Researcher: The target is a putative LRR receptor-like serine/threonine-protein kinase from Prunus yedoensis var. nudiflora: MEFLGIVCGHQHKRVTVLDLQSRQLKGRLSPHIGNLSFVRTLHLQNNSFSSNIPQEIGHLFRLRKLDLGNSFFSGDIPVNISLCSSLEYLGLVGNNLSGKLPAEIGSLSMLQVLYARTI

The starting minibinder is: MPREGYLLDRERGVWRRIRILSIDEDDRVRVEWLPDPREDEDRLYRRRWYWIDGERRPVFVPVD

Computed backbone of the complex, before any changes:
Amino acid sequence: MEFLGIVCGHQHKRVTVLDLQSRQLKGRLSPHIGNLSFVRTLHLQNNSFSSNIPQEIGHLFRLRKLDLGNSFFSGDIPVNISLCSSLEYLGLVGNNLSGKLPAEIGSLSMLQVLYARTI
Amino acid sequence: MPREGYLLDRERGVWRRIRILSIDEDDRVRVEWLPDPREDEDRLYRRRWYWIDGERRPVFVPVD
């Protein structure tokens, strides 16, 4: 319902910044998140998501900043995150993620900052 | 000068901890593999580029 923290781009109200941090959101992060093709900043930290991180995050080819920290995300870090070729910041700490950092993260040539528990 | 980081072990397909033994003025580094740390921790890493054995490679370096 609320669009708090949403910033529409110059291209006629297409979302480029989605800031839903600390909104007490629960449940599954929908694979439809991958449809926000103009998004550059996705701040979803400090919520109560309890699903895997959807592979569809890799569809966000303009994404520069992704923060999923401080929730209950589980499972592996999706390999498809390496498709976010513009990604500069990746925050994953404070979750229940398993497995090791995917080798493919090395292909993210723009990545400057990684905040993670286990590499 | 950073003292440690994570480098992809291409043979094993996993990121492994390294000690950075030296860095020269052209970012050529000598490294050695370290065992994994005893305890998991949340850490902030910066990705840096170094020359290792004549190849430019990414290394994740903890920010202290």

Modeller: All structures and outcomes here come from comparing computed predictions, not from measurements.

Researcher: The first variant changes the binder's R to E at position 43 and R to K at 47. R43 pairs backbones with target A116. R47 pairs with target Q112, rests against L111 and hydrogen-bonds to the backbones of L108, S109 and L111. Is the predicted effect on affinity positive, negative or null?

Modeller: Negative. Both backbone pairings survive, but K47 loses the hydrogen bonds to target S109 and L111. Lysine probably cannot bridge backbone oxygens as arginine's broad tip does, though E43 may also contribute.

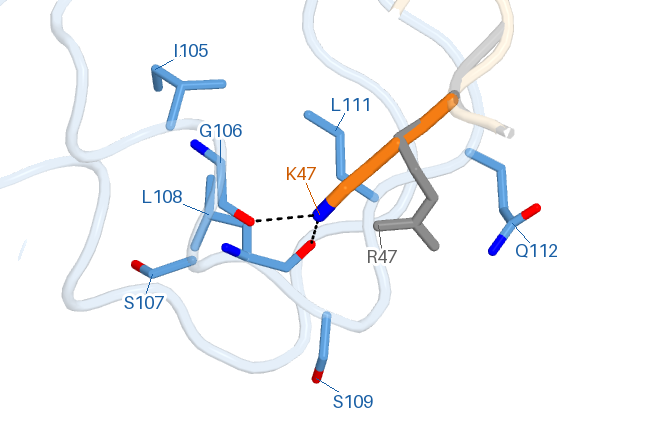
R to K at position 47, with the old side chain gray, the new one orange and target residues, including L108, S109 and L111, blue. Only one of the repeated predictions is pictured each time, with dashes for its possible hydrogen bonds; the text counts only contacts that most of the models share.

Researcher: Next come D to P at position 36, E to S at 41 and D to R at 42. D36 has no stable contact, E41 grazes target residues 116 to 118, and D42 touches target V93 and salt-bridges R117. Does this compromise predicted binding relative to the parent sequence?

Modeller: Yes, it does. S41 hydrogen-bonds to target T118, R42 meets V93 and Y115, and binder D40 takes over the salt bridge. A positive charge near target R117 may outweigh those gains.

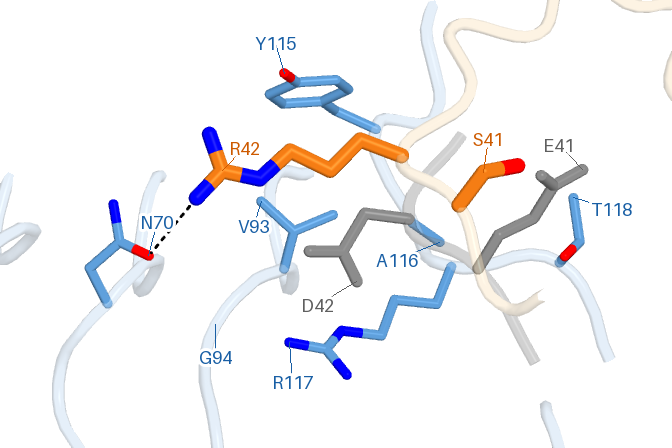
D to R at position 42 and E to S at 41, with target V93, Y115, R117 and T118.

Researcher: Take V to K at position 14, D to F at 42 and R to F at 47. V14 touches target K100, D42 bridges to R117, and R47 holds the target loop around S109. Is this predicted to be a weaker binder?

Modeller: Yes, far weaker, with no reliable placement on the target. Phenylalanine can supply neither the salt bridge nor the side-chain hydrogen bonds, a likely cause.

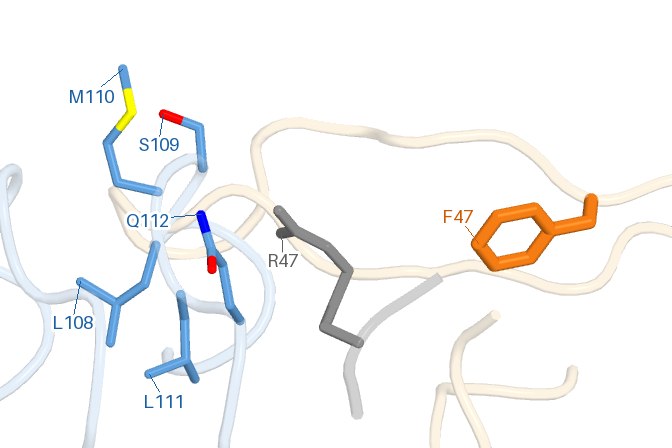
R to F at position 47, overlaid on the parent's pose beside target L108 to Q112.

Researcher: Consider Y to R at position 6, L to E at 8 and G to H at 13. Y6 touches target I119, L8 touches A103, and G13 skims A103. True or false: this variant is expected to outperform the parent sequence.

Modeller: False, it is expected to underperform. E8 and H13 keep similar contacts, but R6 only brushes target T118 and I119. Charged side chains probably suit this nonpolar patch poorly.

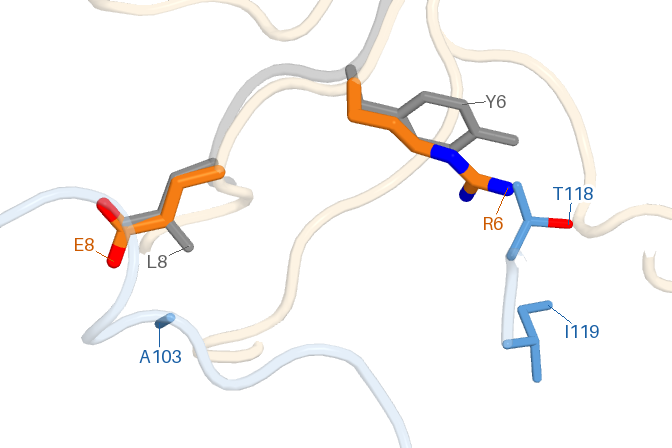
Y to R at position 6 and L to E at 8, with target A103, T118 and I119.

Researcher: Would E to K at position 41 with L to F at 44 make a stronger or weaker candidate? E41 only grazes the target, while L44 lies against target V113 and Y115.

Modeller: Neither; it is predicted to be about equivalent, so the parent stays. F44 keeps both contacts, suggesting room for a larger nonpolar group. K41 adds backbone hydrogen bonding to target T118, with no evident net benefit.

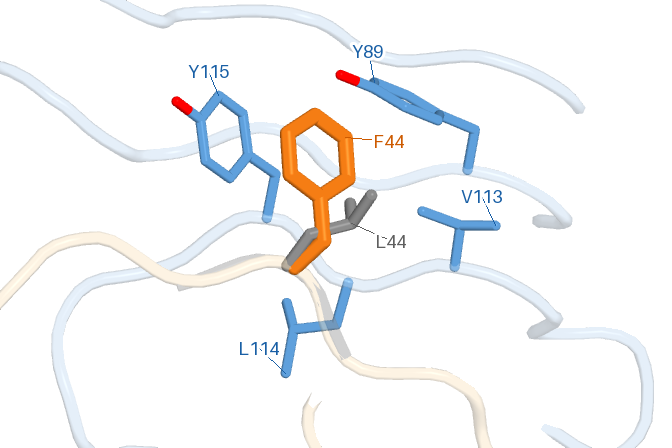
L to F at position 44, with target V113 and Y115.

Researcher: Now Y to S at position 45 and F to V at 60. Both old rings contact target L114 and I119, and F60 also reaches I105 and L111. Is the modelled effect positive, negative or null?

Modeller: Strongly negative, and no dependable complex emerges. The smaller side chains probably leave the target's hydrophobic patch uncovered.

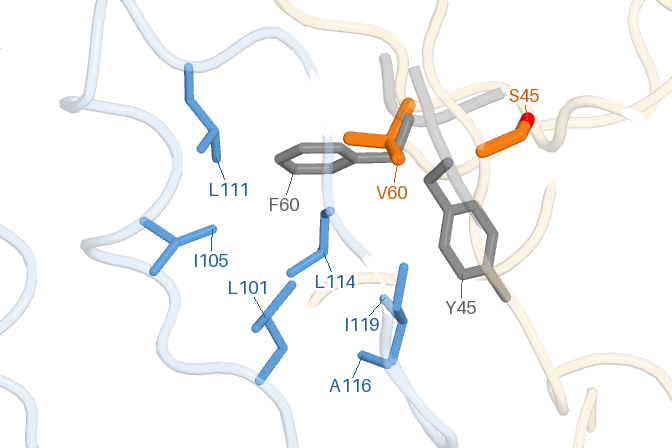
Y to S at position 45 and F to V at 60, overlaid on the parent's pose near target I105, L111, L114 and I119.

Researcher: Does D to M at position 42 with W to R at 49 compromise predicted binding? D42 contacts target V93 and R117, and W49 just brushes S109.

Modeller: Yes. M42 keeps target V93 but loses the salt bridge, which passes to binder D40, while binder R47 rearranges its loop contacts. This again suggests that the acid serves best at 42, although neither mutation is isolated.

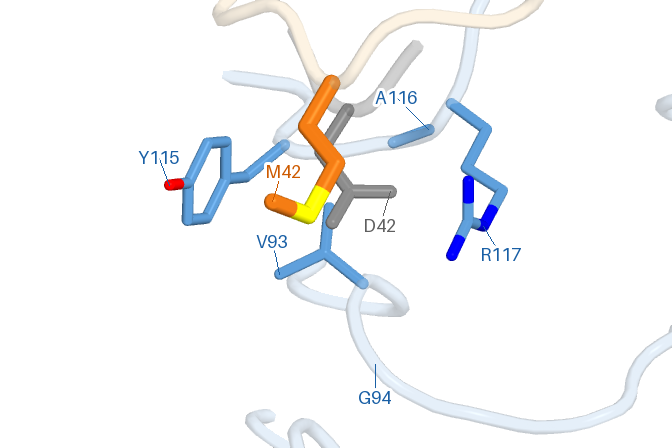
D to M at position 42, with target V93 and R117.

Researcher: Do L to K at position 44 and P to E at 58 weaken modelled binding? L44 sits against target V113 and Y115, and P58 skims G106.

Modeller: Yes, greatly, leaving the binding arrangement uncertain. Charge may be unwelcome beside those target residues, or losing proline may disturb the binder's fold.

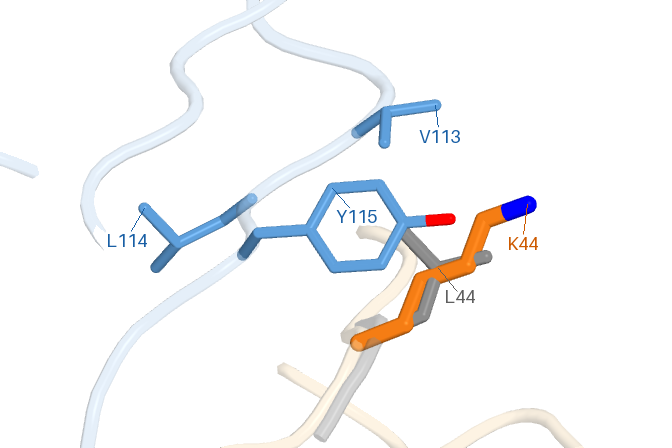
L to K at position 44, with target V113, L114 and Y115.

Researcher: Next are E to P at position 41 and R to Q at 46. E41 lightly touches the target around R117, as R46 does at Q112. True or false: this variant is predicted to beat the parent sequence.

Modeller: False, it is predicted to fall short. The faint contacts are unchanged and do not explain why.

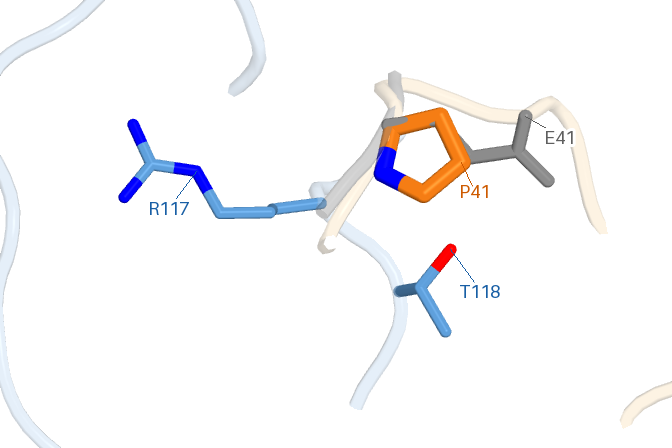
E to P at position 41, with target R117 and T118.

Researcher: Would E to T at position 41 with R to W at 47 be stronger or weaker? E41 is peripheral, while R47 bonds to the backbone of target L108, S109 and L111.

Modeller: Much weaker in the prediction, with no trustworthy pose. Tryptophan probably cannot reproduce arginine's hydrogen bonding, consistent with the lysine and phenylalanine variants.

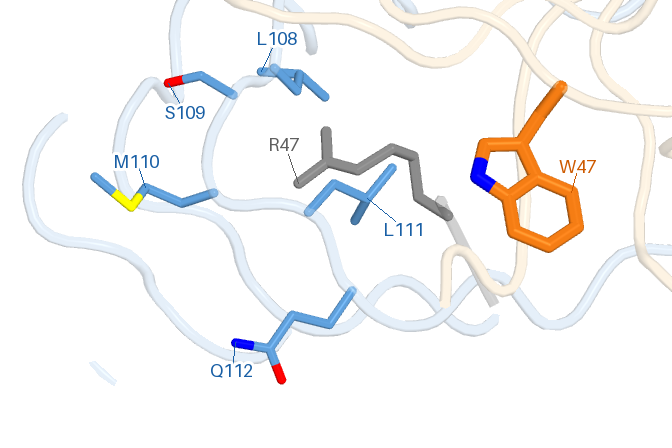
R to W at position 47, overlaid on the parent's pose beside target L108 to Q112.

Researcher: Take L to P at position 44 and Y to L at 45. L44 contacts target V113 and Y115, while Y45 touches I119 and pairs backbones with L114. Is the computed effect positive, negative or null?

Modeller: Strongly negative, without a credible docking position. Proline likely distorts the binder strand that pairs with the target, and leucine may fill tyrosine's space poorly.

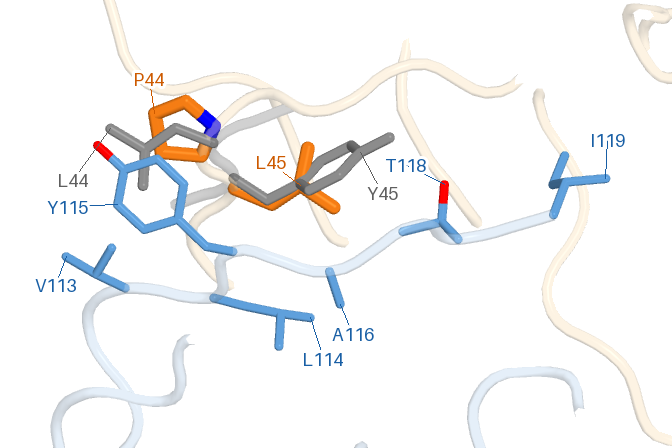
L to P at position 44 and Y to L at 45, with target V113 to A116 and I119.

Researcher: Do Y to K at position 6, Y to G at 45 and F to Y at 60 compromise expected binding? All three original rings touch target I119, and Y45 and F60 also meet L114.

Modeller: Yes, severely, and the binder has no clear placement. Removing two rings and adding a hydroxyl to the third plausibly breaks up the hydrophobic cluster.

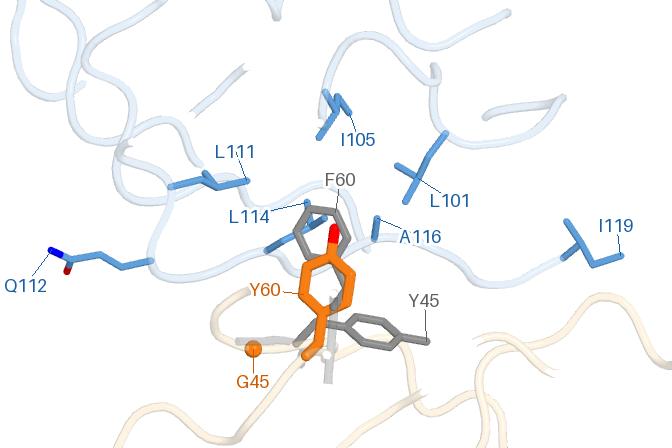
Y to G at position 45 and F to Y at 60, with target I105, L111, L114 and I119.

Researcher: Do R to M at position 43 and L to I at 44 make a weaker predicted binder? R43 pairs with target A116, and L44 contacts V113 and Y115.

Modeller: Not weaker, just about equivalent, so the parent stays. I44 retains only target Y115. M43 keeps the pairing, which runs through the backbone and so presumably does not require arginine.

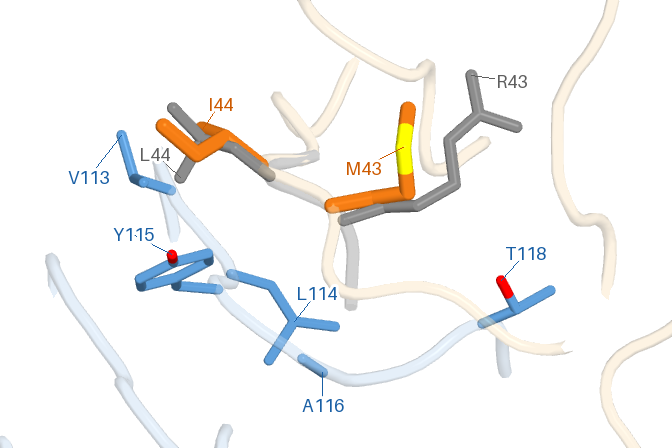
R to M at position 43 and L to I at 44, with target V113, Y115 and A116.

Researcher: Consider W to Y at position 15, R to V at 43 and F to L at 60. W15 contacts target L101, A103, G106 and I119 and hydrogen-bonds to P102's backbone. R43 pairs with target A116, and F60 covers the hydrophobic patch. True or false: predicted binding improves.

Modeller: False, it drops sharply, with no convincing complex. Shrinking W15 and F60 probably leaves gaps, though the three mutations cannot be separated.

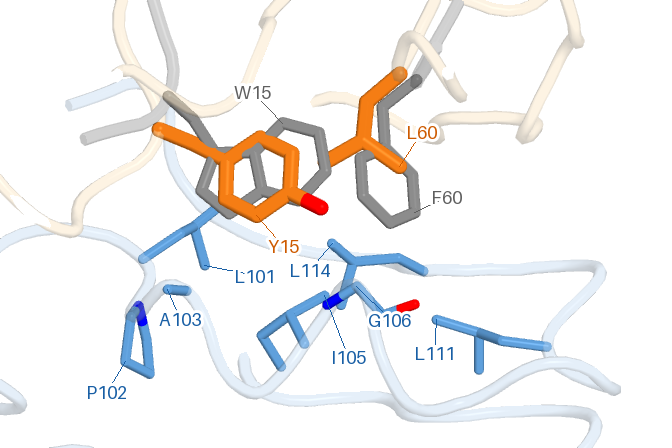
W to Y at position 15 and F to L at 60, with target L101, P102, I105 and L114.

Researcher: Would E to R at position 39 with D to E at 40 be stronger or weaker? E39 has no lasting contact, and D40 leans on target R117.

Modeller: Stronger, by prediction, and this becomes the parent sequence. E40 contacts both target R117 and T118, and R39 grazes T118. Glutamate's extra reach may help, as may the changed loop charge.

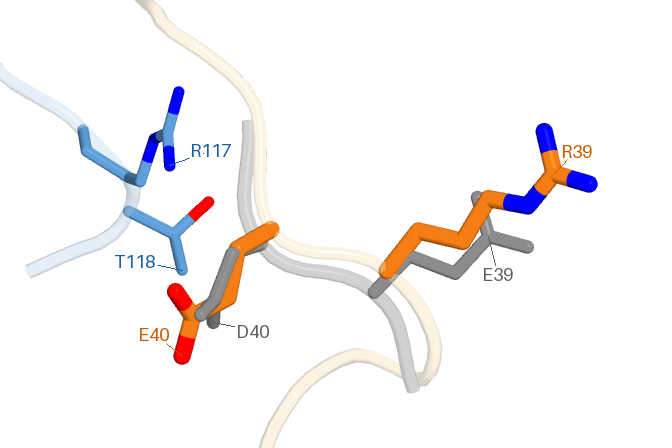
E to R at position 39 and D to E at 40, with target R117 and T118.

Researcher: On that parent come L to A at position 44, W to T at 49 and P to S at 58. L44 touches target V113 and Y115, W49 has no stable contact, and P58 skims G106. Is the predicted effect positive, negative or null?

Modeller: Positive, and all three carry forward. A44 keeps target Y115, S58 still skims G106, and T49 remains unengaged. Binder D42 gains a hydrogen bond to target G94's backbone, while binder Y45 loses its packing against L114. The strand may seat differently, but no single mutation can be credited.

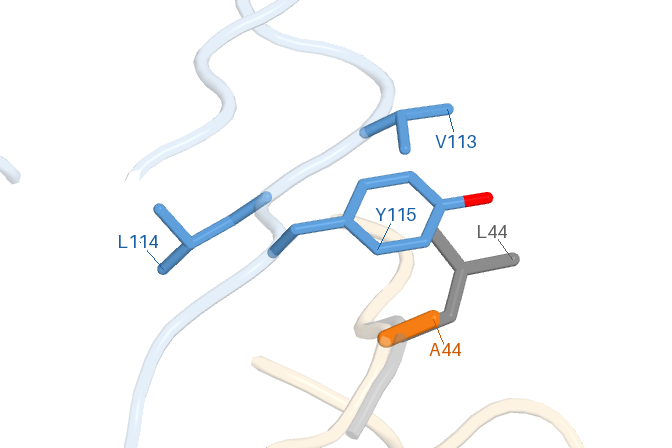
L to A at position 44, with target V113, L114 and Y115.

Researcher: Do L to I at position 34 and P to E at 35 compromise modelled binding relative to this new parent? Neither old residue steadily contacts the target.

Modeller: Yes, greatly, though neither new one does either. Binder W15 and Y45 lose target I119, and D42 loses G94, despite new contacts around target L101 and A103. The mutated loop may position the binding face indirectly.

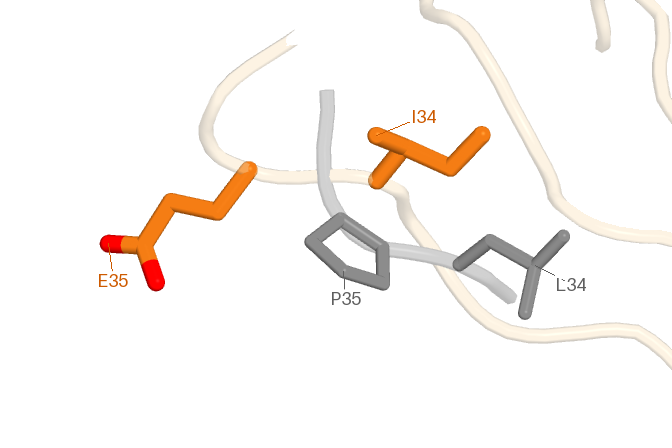
L to I at position 34 and P to E at 35, with no target residue near enough to show.

Researcher: Does P to E at position 35 with Y to W at 50 give a weaker predicted binder? Neither P35 nor Y50 has a lasting target contact.

Modeller: Yes, weaker. The replacements also stay unengaged, so contacts offer no explanation. Both variants with E35 fare worse, hinting that proline's rigidity matters.

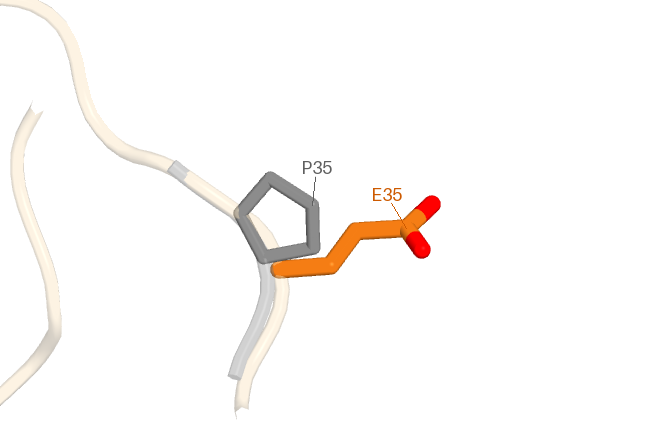
P to E at position 35, with no target residue within drawing range.

Researcher: Which design is best overall?

Modeller: The one carrying R39, E40, A44, T49 and S58, predicted to bind far better than the start through a confidently modelled interface: MPREGYLLDRERGVWRRIRILSIDEDDRVRVEWLPDPRREEDRAYRRRTYWIDGERRSVFVPVD

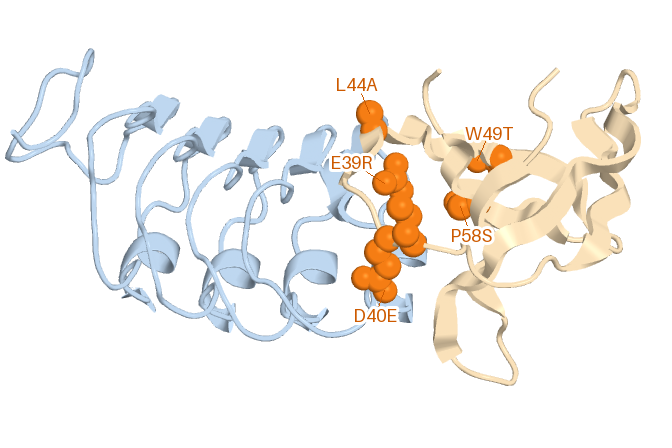
The final complex, with the target pale blue, the binder pale orange and side chains changed from the start as orange spheres.

Researcher: What does this target want from a binder?

Modeller: Mutations come in groups here, so individual roles are inferred. The predictions favor a binder strand whose positions 43, 45 and 47 pair backbones with target A116, L114 and Q112. At one end, R47 hydrogen-bonds to the target loop around S109. At the other, D42 salt-bridges target R117, with the binder's R39 and E40 favored together nearby. The aromatic Y6, W15, Y45 and F60, along with L8, cover the target's hydrophobic surface. Binder position 44 accepts nonpolar side chains from alanine to phenylalanine.

The predictions disfavor replacing the binder's D42, R47 or P35, shrinking those aromatics, adding charge at 6 and 8, and placing lysine or proline at 44.